Our target is a PepSY-like domain-containing protein from Mesonia. The site lies mostly on its beta strands, with a few loop residues, and mixes charged side chains with hydrophobic ones.

Here is the target: MKILKIALLFFFGSITVYAQDLKMDEVPAKVVSTFEKEFLKANDVAWEKDKNNYKVAFKRNQMDYEVWYSSTEKEVKREVELLKSQLPKAVTKTLNKKYAAYKTGDAKMIKRASKKTLYRVEIEKENLEKIITFDENGSVLGVRTNR

And here is our starting binder, a nanobody: QVQLVESGGGLVQAGGSLRLSCAASGRTLNIFVMGWFRQAQGKEREFVATIFLDNGKTYYTNSVKGRFTISRDDATNTVYLQMNSLKPEDTAIYYCAAEDDLDPDEVYRPDDYKYWGQGTQVTVSS

This is the structural model for those sequences.
């Protein structure tokens, strides 16, 4: 999930203007330390400066993570790419009941500090695509039609 | 990654109308809040309107309520800003912005949006 560039020429290896890739020594030592204590065995670690925050992208337990830390080392936001099997059971129960005719595509979890956790799940049936927003209890908070 | 492309800006007489479009491409799971900001010469970028793509709720700055309408095309990742009854003070560069998660009380701040378009000029002559 690196390097979506300004203009389409930047798609293939250009550096994104909105985020700045960082070497590890350009990240405050306490932020790095906090990350390393929380996420043991993280792989493919990459840091970016994202406005006033430090974003770290990494793989752990076969899941793709992005975590944002403030300059004071607090976790501000976390996003995790999920397979259907990694969704809360209440969410998969709703998918199986209300959206049985759809196949599950990409999914992610979004957690911002002091906010409820959201799950966004892409589903498709023939030429129809939808993205469903769930809370962790499987309640549908929103439906977006892509096609 | 997400790319936003604005169109529809131009020159219009006061009292006239324009419709701006913002087409989003890339990873659709990263786009659930889309909105418009504007920046007049010598001023800071200010909030105009925002729409939540999953529930359709809309929010407007007070100076445009009743004149501007933000909407979306359910079949595409495109949002529109219909601007009616335009005034010279609406003259600005209009920017499309997007984010994957905001609360309604967070839609006003440019700093809370990750993705931005290049901007389109709107000029309203008296």
């Amino acid at each position: 999930m690196k390097i979506l560039k300004i203009a389409l020429l930047f798609f293939f290896g250009s550096i994104t203007v909105y985020a700045q890739d960082l070497k590890m020594d350009e990240v405050p030592a306490k932020v790095v330390s906090t990350f390393e204590k929380e996420f043991l065995k993280a792989n493919d670690v990459a840091w970016e400066k994202d406005k006033n925050n430090y974003k770290v992208a990494f793989k752990r337990n076969q899941m793709d993570y992005e975590v944002w830390y403030s300059s004071t080392e607090k976790e501000v936001k976390r996003e995790v790419e999920l397979l259907k099997s990694q969704l809360p059971k209440a969410v998969t129960k709703t998918l199986n009941k209300k959206y049985a005719a759809y196949k599950t595509g990409d999914a992610k979890m979004i957690k911002r500090a002091s906010k409820k956790t959201l799950y966004r799940v892409e589903i498709e049936k023939e030429n129809l695509e939808k993205i469903i927003t769930f809370d962790e209890n499987g309640s549908v908070l929103g439906v977006r039609t892509n096609r | 990654q997400v790319q936003l492309v604005e169109s529809g800006g131009g020159l219009v007489q006061a009292g006239g109308s324009l419709r701006l479009s913002c087409a989003a491409s890339g990873r659709t799971l990263n786009i659930f809040v889309m909105g418009w900001f504007r920046q007049a010469q010598g001023k800071e970028r200010e909030f105009v309107a925002t729409i939540f793509l999953d529930n359709g709720k809309t929010y407007y700055t007070n100076s445009v309520k009743g004149r501007f309408t933000i909407s979306r095309d359910d079949a595409t990742n495109t949002v529109y800003l219909q601007m009616n009854s335009l005034k010279p003070e609406d003259t600005a560069i209009y920017y499309c912005a997007a984010e994957d998660d905001l609360d309604p009380d967070e839609v006003y701040r440019p700093d809370d949006y990750k993705y931005w378009g290049q901007g389109t000029q709107v000029t309203v002559s008296s």

Every structure and binding outcome here is computed, not measured. Numbering runs sequentially along each chain, rather than by an antibody scheme, and mutations are always in the binder.

We begin with F to L at position 32, in CDR1, and L to Q at position 53, in CDR2. With these mutations, the binder is expected to bind far less tightly. Originally, F32 rests against the target's R120, I131 and R144, and L53 also leans on that R144. The variant has no reliable pose. Lost hydrophobic packing is a plausible cause, but we can't apportion the blame.

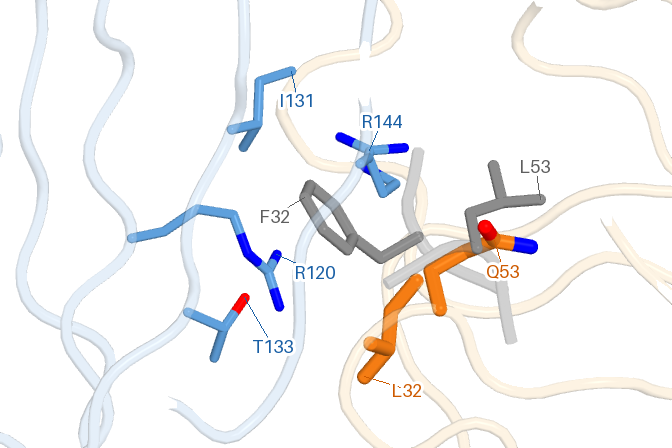
F to L at position 32 and L to Q at position 53, with old side chains gray, new ones orange, and target R120, I131, T133 and R144 blue. Each close-up shows one of several predicted models, with close polar atoms joined by dashes; the text follows the consensus of the predictions, so the two can differ.

Next come R to L at position 27 and F to I at position 32, both in CDR1. Against the running best, still our starting design, this variant loses heavily on predicted affinity. It gives up R27's salt bridge to target E81 along with the aromatic ring, and cannot be placed with confidence.

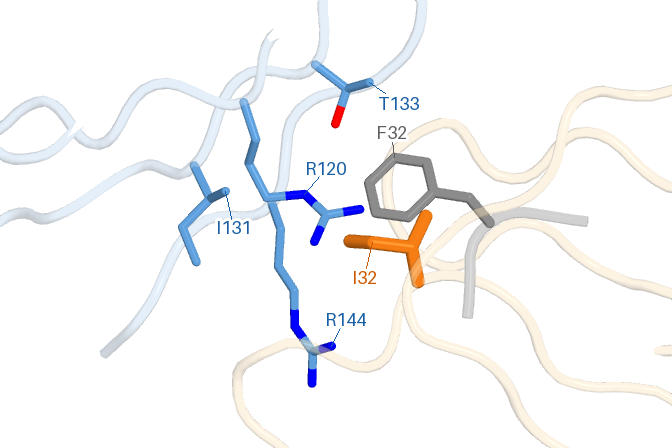
F to I at position 32, beside target R120, I131, T133 and R144.

Now take K to T at position 114, in CDR3. Modeling suggests that the binder gains affinity. The lysine sits near the target's K55, positive against positive, so a neutral threonine probably relieves repulsion. It also touches target Y18. The pose shifts: binder L29 gains packing against target R144, T145 and N146, while binder R27 loses its salt bridge. We carry T114 forward.

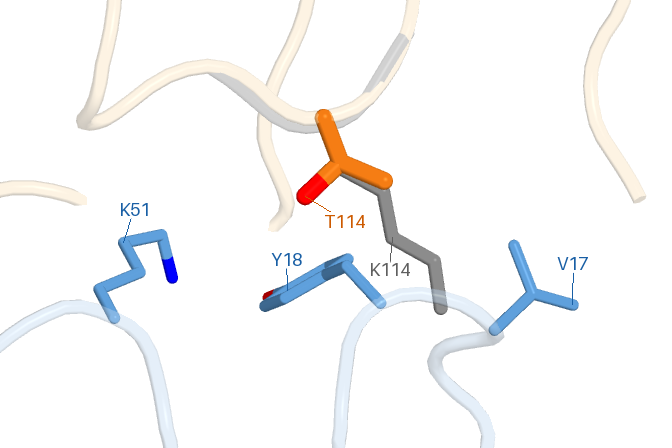
K to T at position 114, with the old binder overlaid on the new pose, near target V17, Y18 and K51.

The short version for F to T at position 32 with D to Y at position 101, in CDR3: much worse predicted binding. In the running best, D101 forms salt bridges with target R112 and R120. That charge and the F32 ring disappear together, and no dependable pose emerges, so we can't judge either mutation alone.

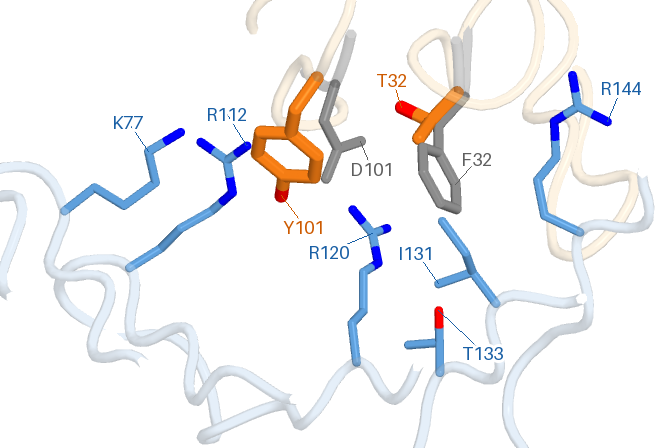
F to T at position 32 and D to Y at position 101, overlaid on the earlier pose, with target R112, R120, I131 and R144.

In silico, I to V at position 31, in CDR1, should lower affinity sharply. Both residues make a backbone hydrogen bond to target R144. Yet the pose moves, and packing is lost between binder L29 and target R144 and T145, and between binder D54 and target V143. Perhaps isoleucine's extra carbon helps hold the loop in shape.

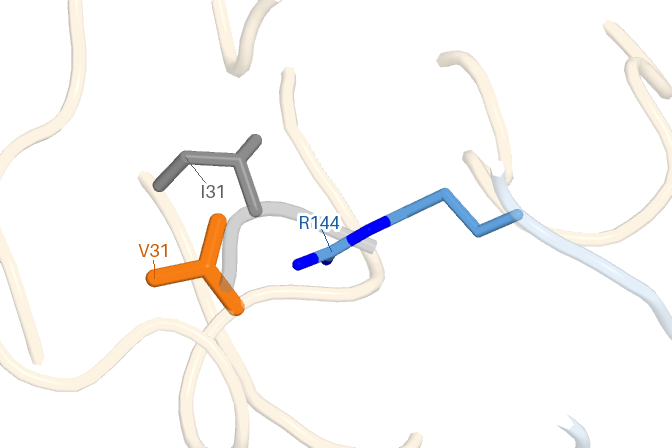
I to V at position 31, beside target R144.

With F to T at position 32 by itself, the binder is expected to bind far less tightly. Again there is no trustworthy pose, and now a single mutation is responsible. A small, polar threonine presumably can't replace a broad ring lying against target I131 and the long side chains of R120 and R144.

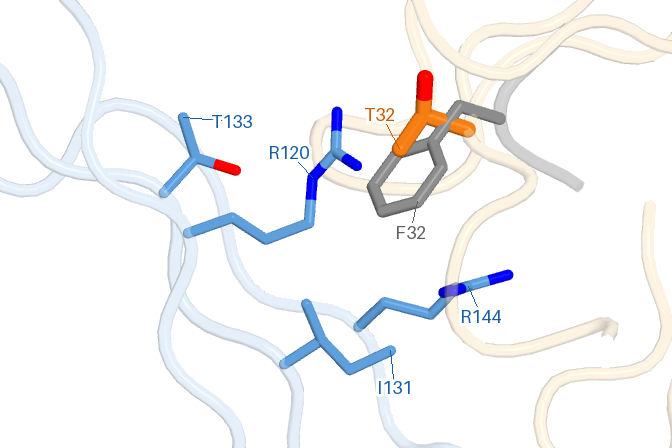
F to T at position 32, with target R120, I131, T133 and R144.

Staying in CDR1, consider N to W at position 30. Against the running best, this variant wins on predicted affinity. Asparagine only grazes target I131, whereas tryptophan lies against K108, R120 and I131. Lysine and arginine have hydrocarbon stems beneath their charges, which likely suit a large ring. Binder T28 and framework N77 also gain hydrogen bonds to target N146. W30 joins T114 in the running best.

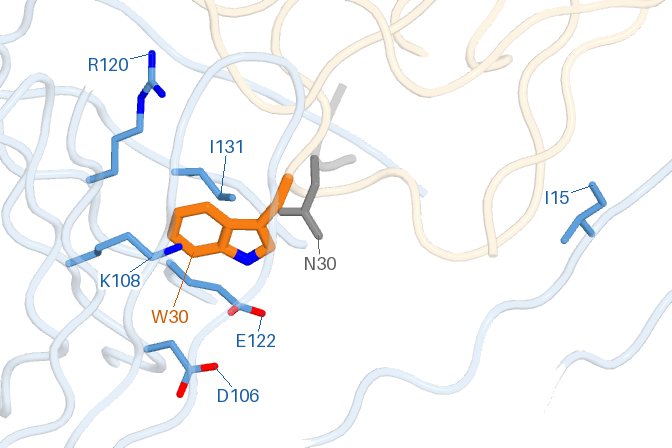
N to W at position 30, among target D106, K108, R120, E122 and I131.

What about D to E at position 112, in CDR3? Modeling suggests that the binder retains about the same affinity. Either acid merely brushes target K51, and contacts gained elsewhere, including a hydrogen bond from binder D111 to target N52, bring no clear benefit. We keep the aspartate.

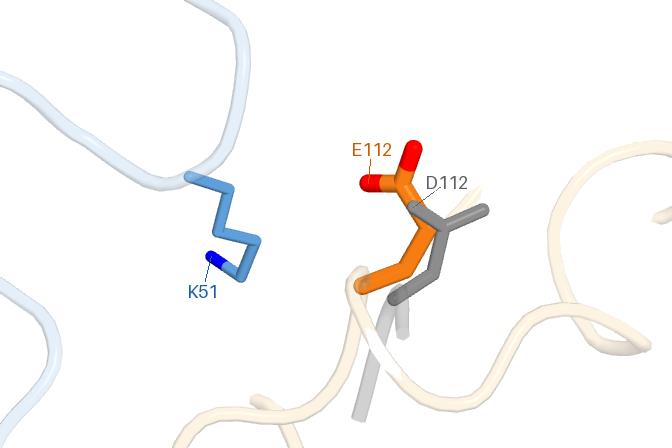
D to E at position 112, near target K51.

The short version for D to S at position 54, in CDR2: binding is predicted to be much worse. Aspartate forms a salt bridge with target R120, hydrogen bonds to T133, and fits against G142, V143 and R144. Serine keeps only the backbone-to-backbone hydrogen bond with target V143, which suggests that the side chain's contacts matter in this pose.

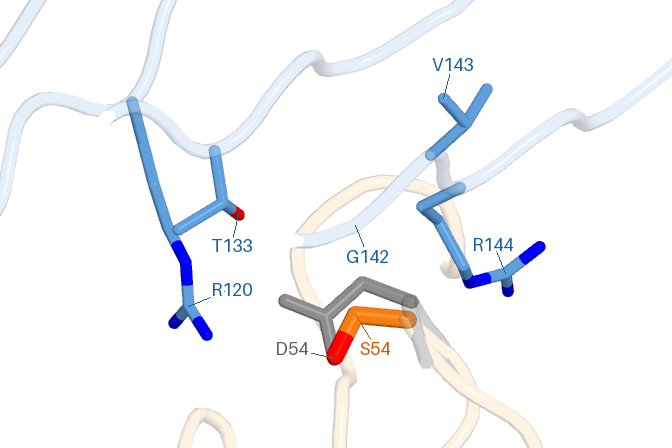
D to S at position 54, with target R120, T133, G142, V143 and R144.

In silico, Y to T at position 113, in CDR3, should lower affinity. Both residues make only glancing contact with target K51, so the local contacts don't explain it. Binder E106 does lose its salt bridge to target R112, hinting that the ring may support the loop.

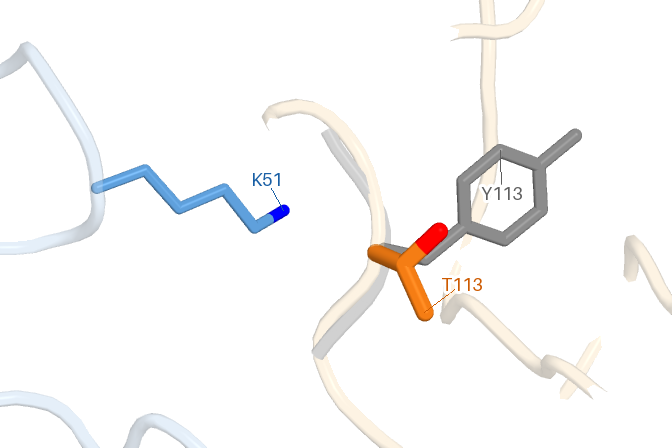
Y to T at position 113, with the old binder overlaid on the new pose, near target K51.

With E to R at position 99, also in CDR3, the binder is expected to bind far less tightly. Glutamate pairs with the target's K51, while arginine finds no lasting partner and may be repelled by that lysine. The hydrogen bonds that binder T28 and N77 had gained to target N146 go too.

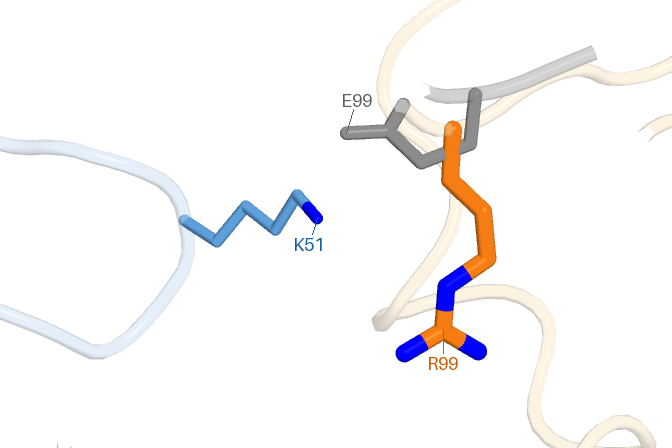
E to R at position 99, near target K51.

Our next design combines T to S at position 28, in CDR1, with D to Y at position 54. Against the running best, it loses on predicted affinity. S28 keeps the backbone hydrogen bond to target R144 but lets go of N146. Y54 holds the backbone pairing with target V143 and lies against T133, L141 and G142, but gives up the R120 salt bridge and the T133 hydrogen bond. Either mutation could account for the drop.

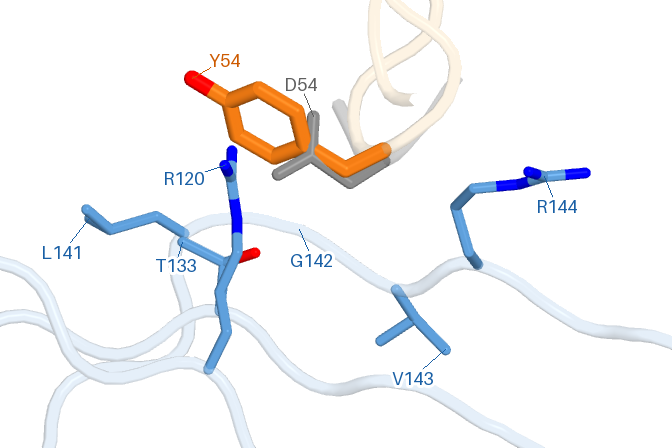
D to Y at position 54, with target R120, T133 and L141 through R144.

Now D to N at position 101. Modeling suggests that the binder loses affinity. The salt bridge to target R120 becomes a hydrogen bond, and target R112 trades its salt bridge with binder E106 for one with binder D103. Asparagine seems to surrender the charge while offering little in return.

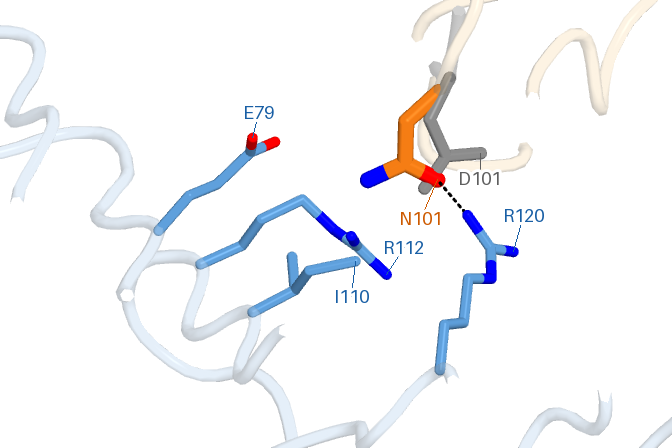
D to N at position 101, among target E79, I110, R112 and R120.

The short version for W to S at position 30: much worse predicted binding. The packing against target K108, R120 and I131 vanishes, and serine makes no consistent contact. That supports the idea that this spot rewards a large side chain.

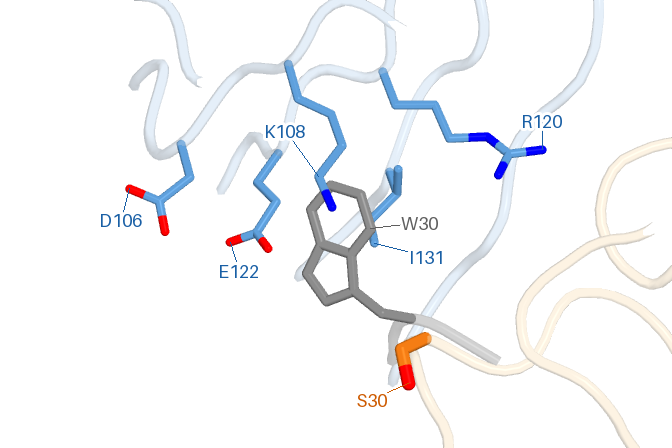
W to S at position 30, among target D106, K108, R120, E122 and I131.

In silico, D to Y at position 101 together with Y to F at position 113 should raise affinity. Y101 exchanges the salt bridge for packing against target L118, R120 and T133, which may repay the lost charge as asparagine could not. F113 keeps a ring and makes a backbone hydrogen bond to target K51. The pose also shifts: binder R27 pairs with target D106, binder L29 reaches target E129 and K130, and binder D54 loses its salt bridge. Neither mutation can take the credit alone, and both enter the running best.

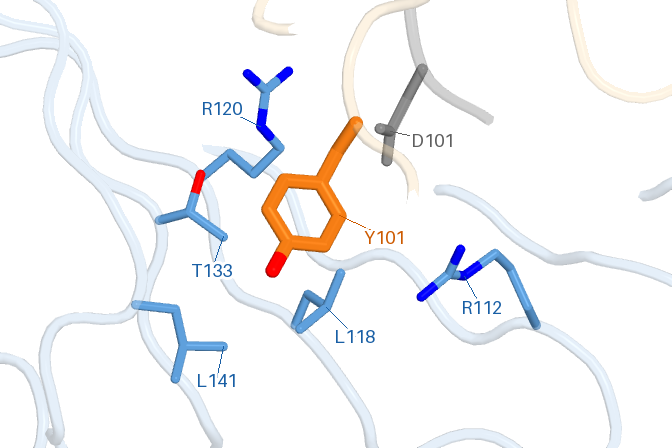
D to Y at position 101, with target R112, L118, R120, T133 and L141.

With I to Q at position 31, the binder is expected to bind far less tightly. Isoleucine's contact is a backbone hydrogen bond to target R144, which glutamine could make in principle, yet no convincing pose appears. As with valine, we might infer that isoleucine helps shape the loop.

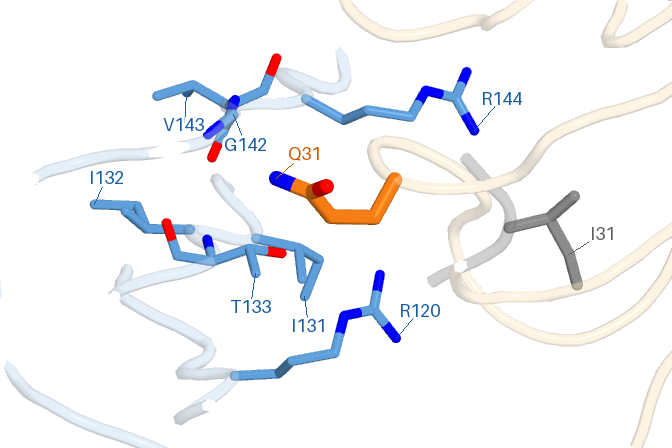
I to Q at position 31, overlaid on the earlier pose, near target R120, I131, T133 and R144.

So the best design overall carries N to W at position 30, D to Y at position 101, Y to F at position 113 and K to T at position 114. It is predicted to bind far better than the start, with a confidently modeled interface.

Here is its sequence: QVQLVESGGGLVQAGGSLRLSCAASGRTLWIFVMGWFRQAQGKEREFVATIFLDNGKTYYTNSVKGRFTISRDDATNTVYLQMNSLKPEDTAIYYCAAEDYLDPDEVYRPDDFTYWGQGTQVTVSS

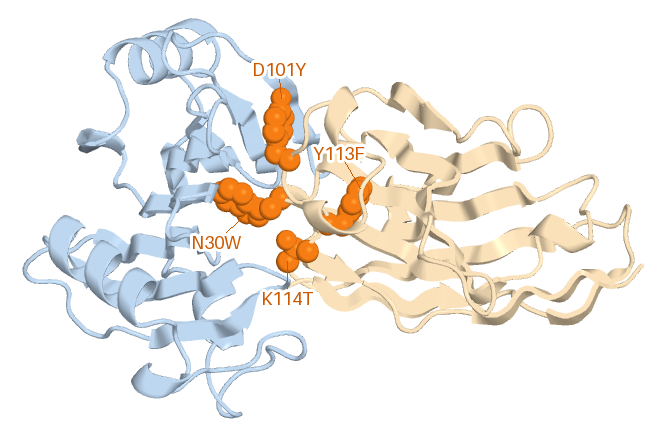
The whole final complex, with the target pale blue, the binder pale orange, and side chains that differ from the start as orange spheres.

What does this target want from a binder? The predictions favor large hydrophobic and aromatic side chains across its strands, around target R120, I131 and R144. CDR1 carries much of that interface, with leucine at 29, tryptophan at 30 and phenylalanine at 32, while isoleucine at 31 probably supports the loop. In CDR3, tyrosine at 101, favored together with phenylalanine at 113, extends the packing to target L118. Around it, the binder's acids meet positive charges: D100 pairs with target K108 and R120, D103 and E106 with target R112 and K115, and D105 with target K115.

The predictions also favor keeping the binder's D54 and E99, although their contacts belong to earlier poses. They argue against shrinking positions 30 to 32, putting glutamine at 31, removing the ring at 113, or swapping the acid at 101 for its amide. And they disfavor positive charge at 99 or 114, where the target has lysines of its own nearby.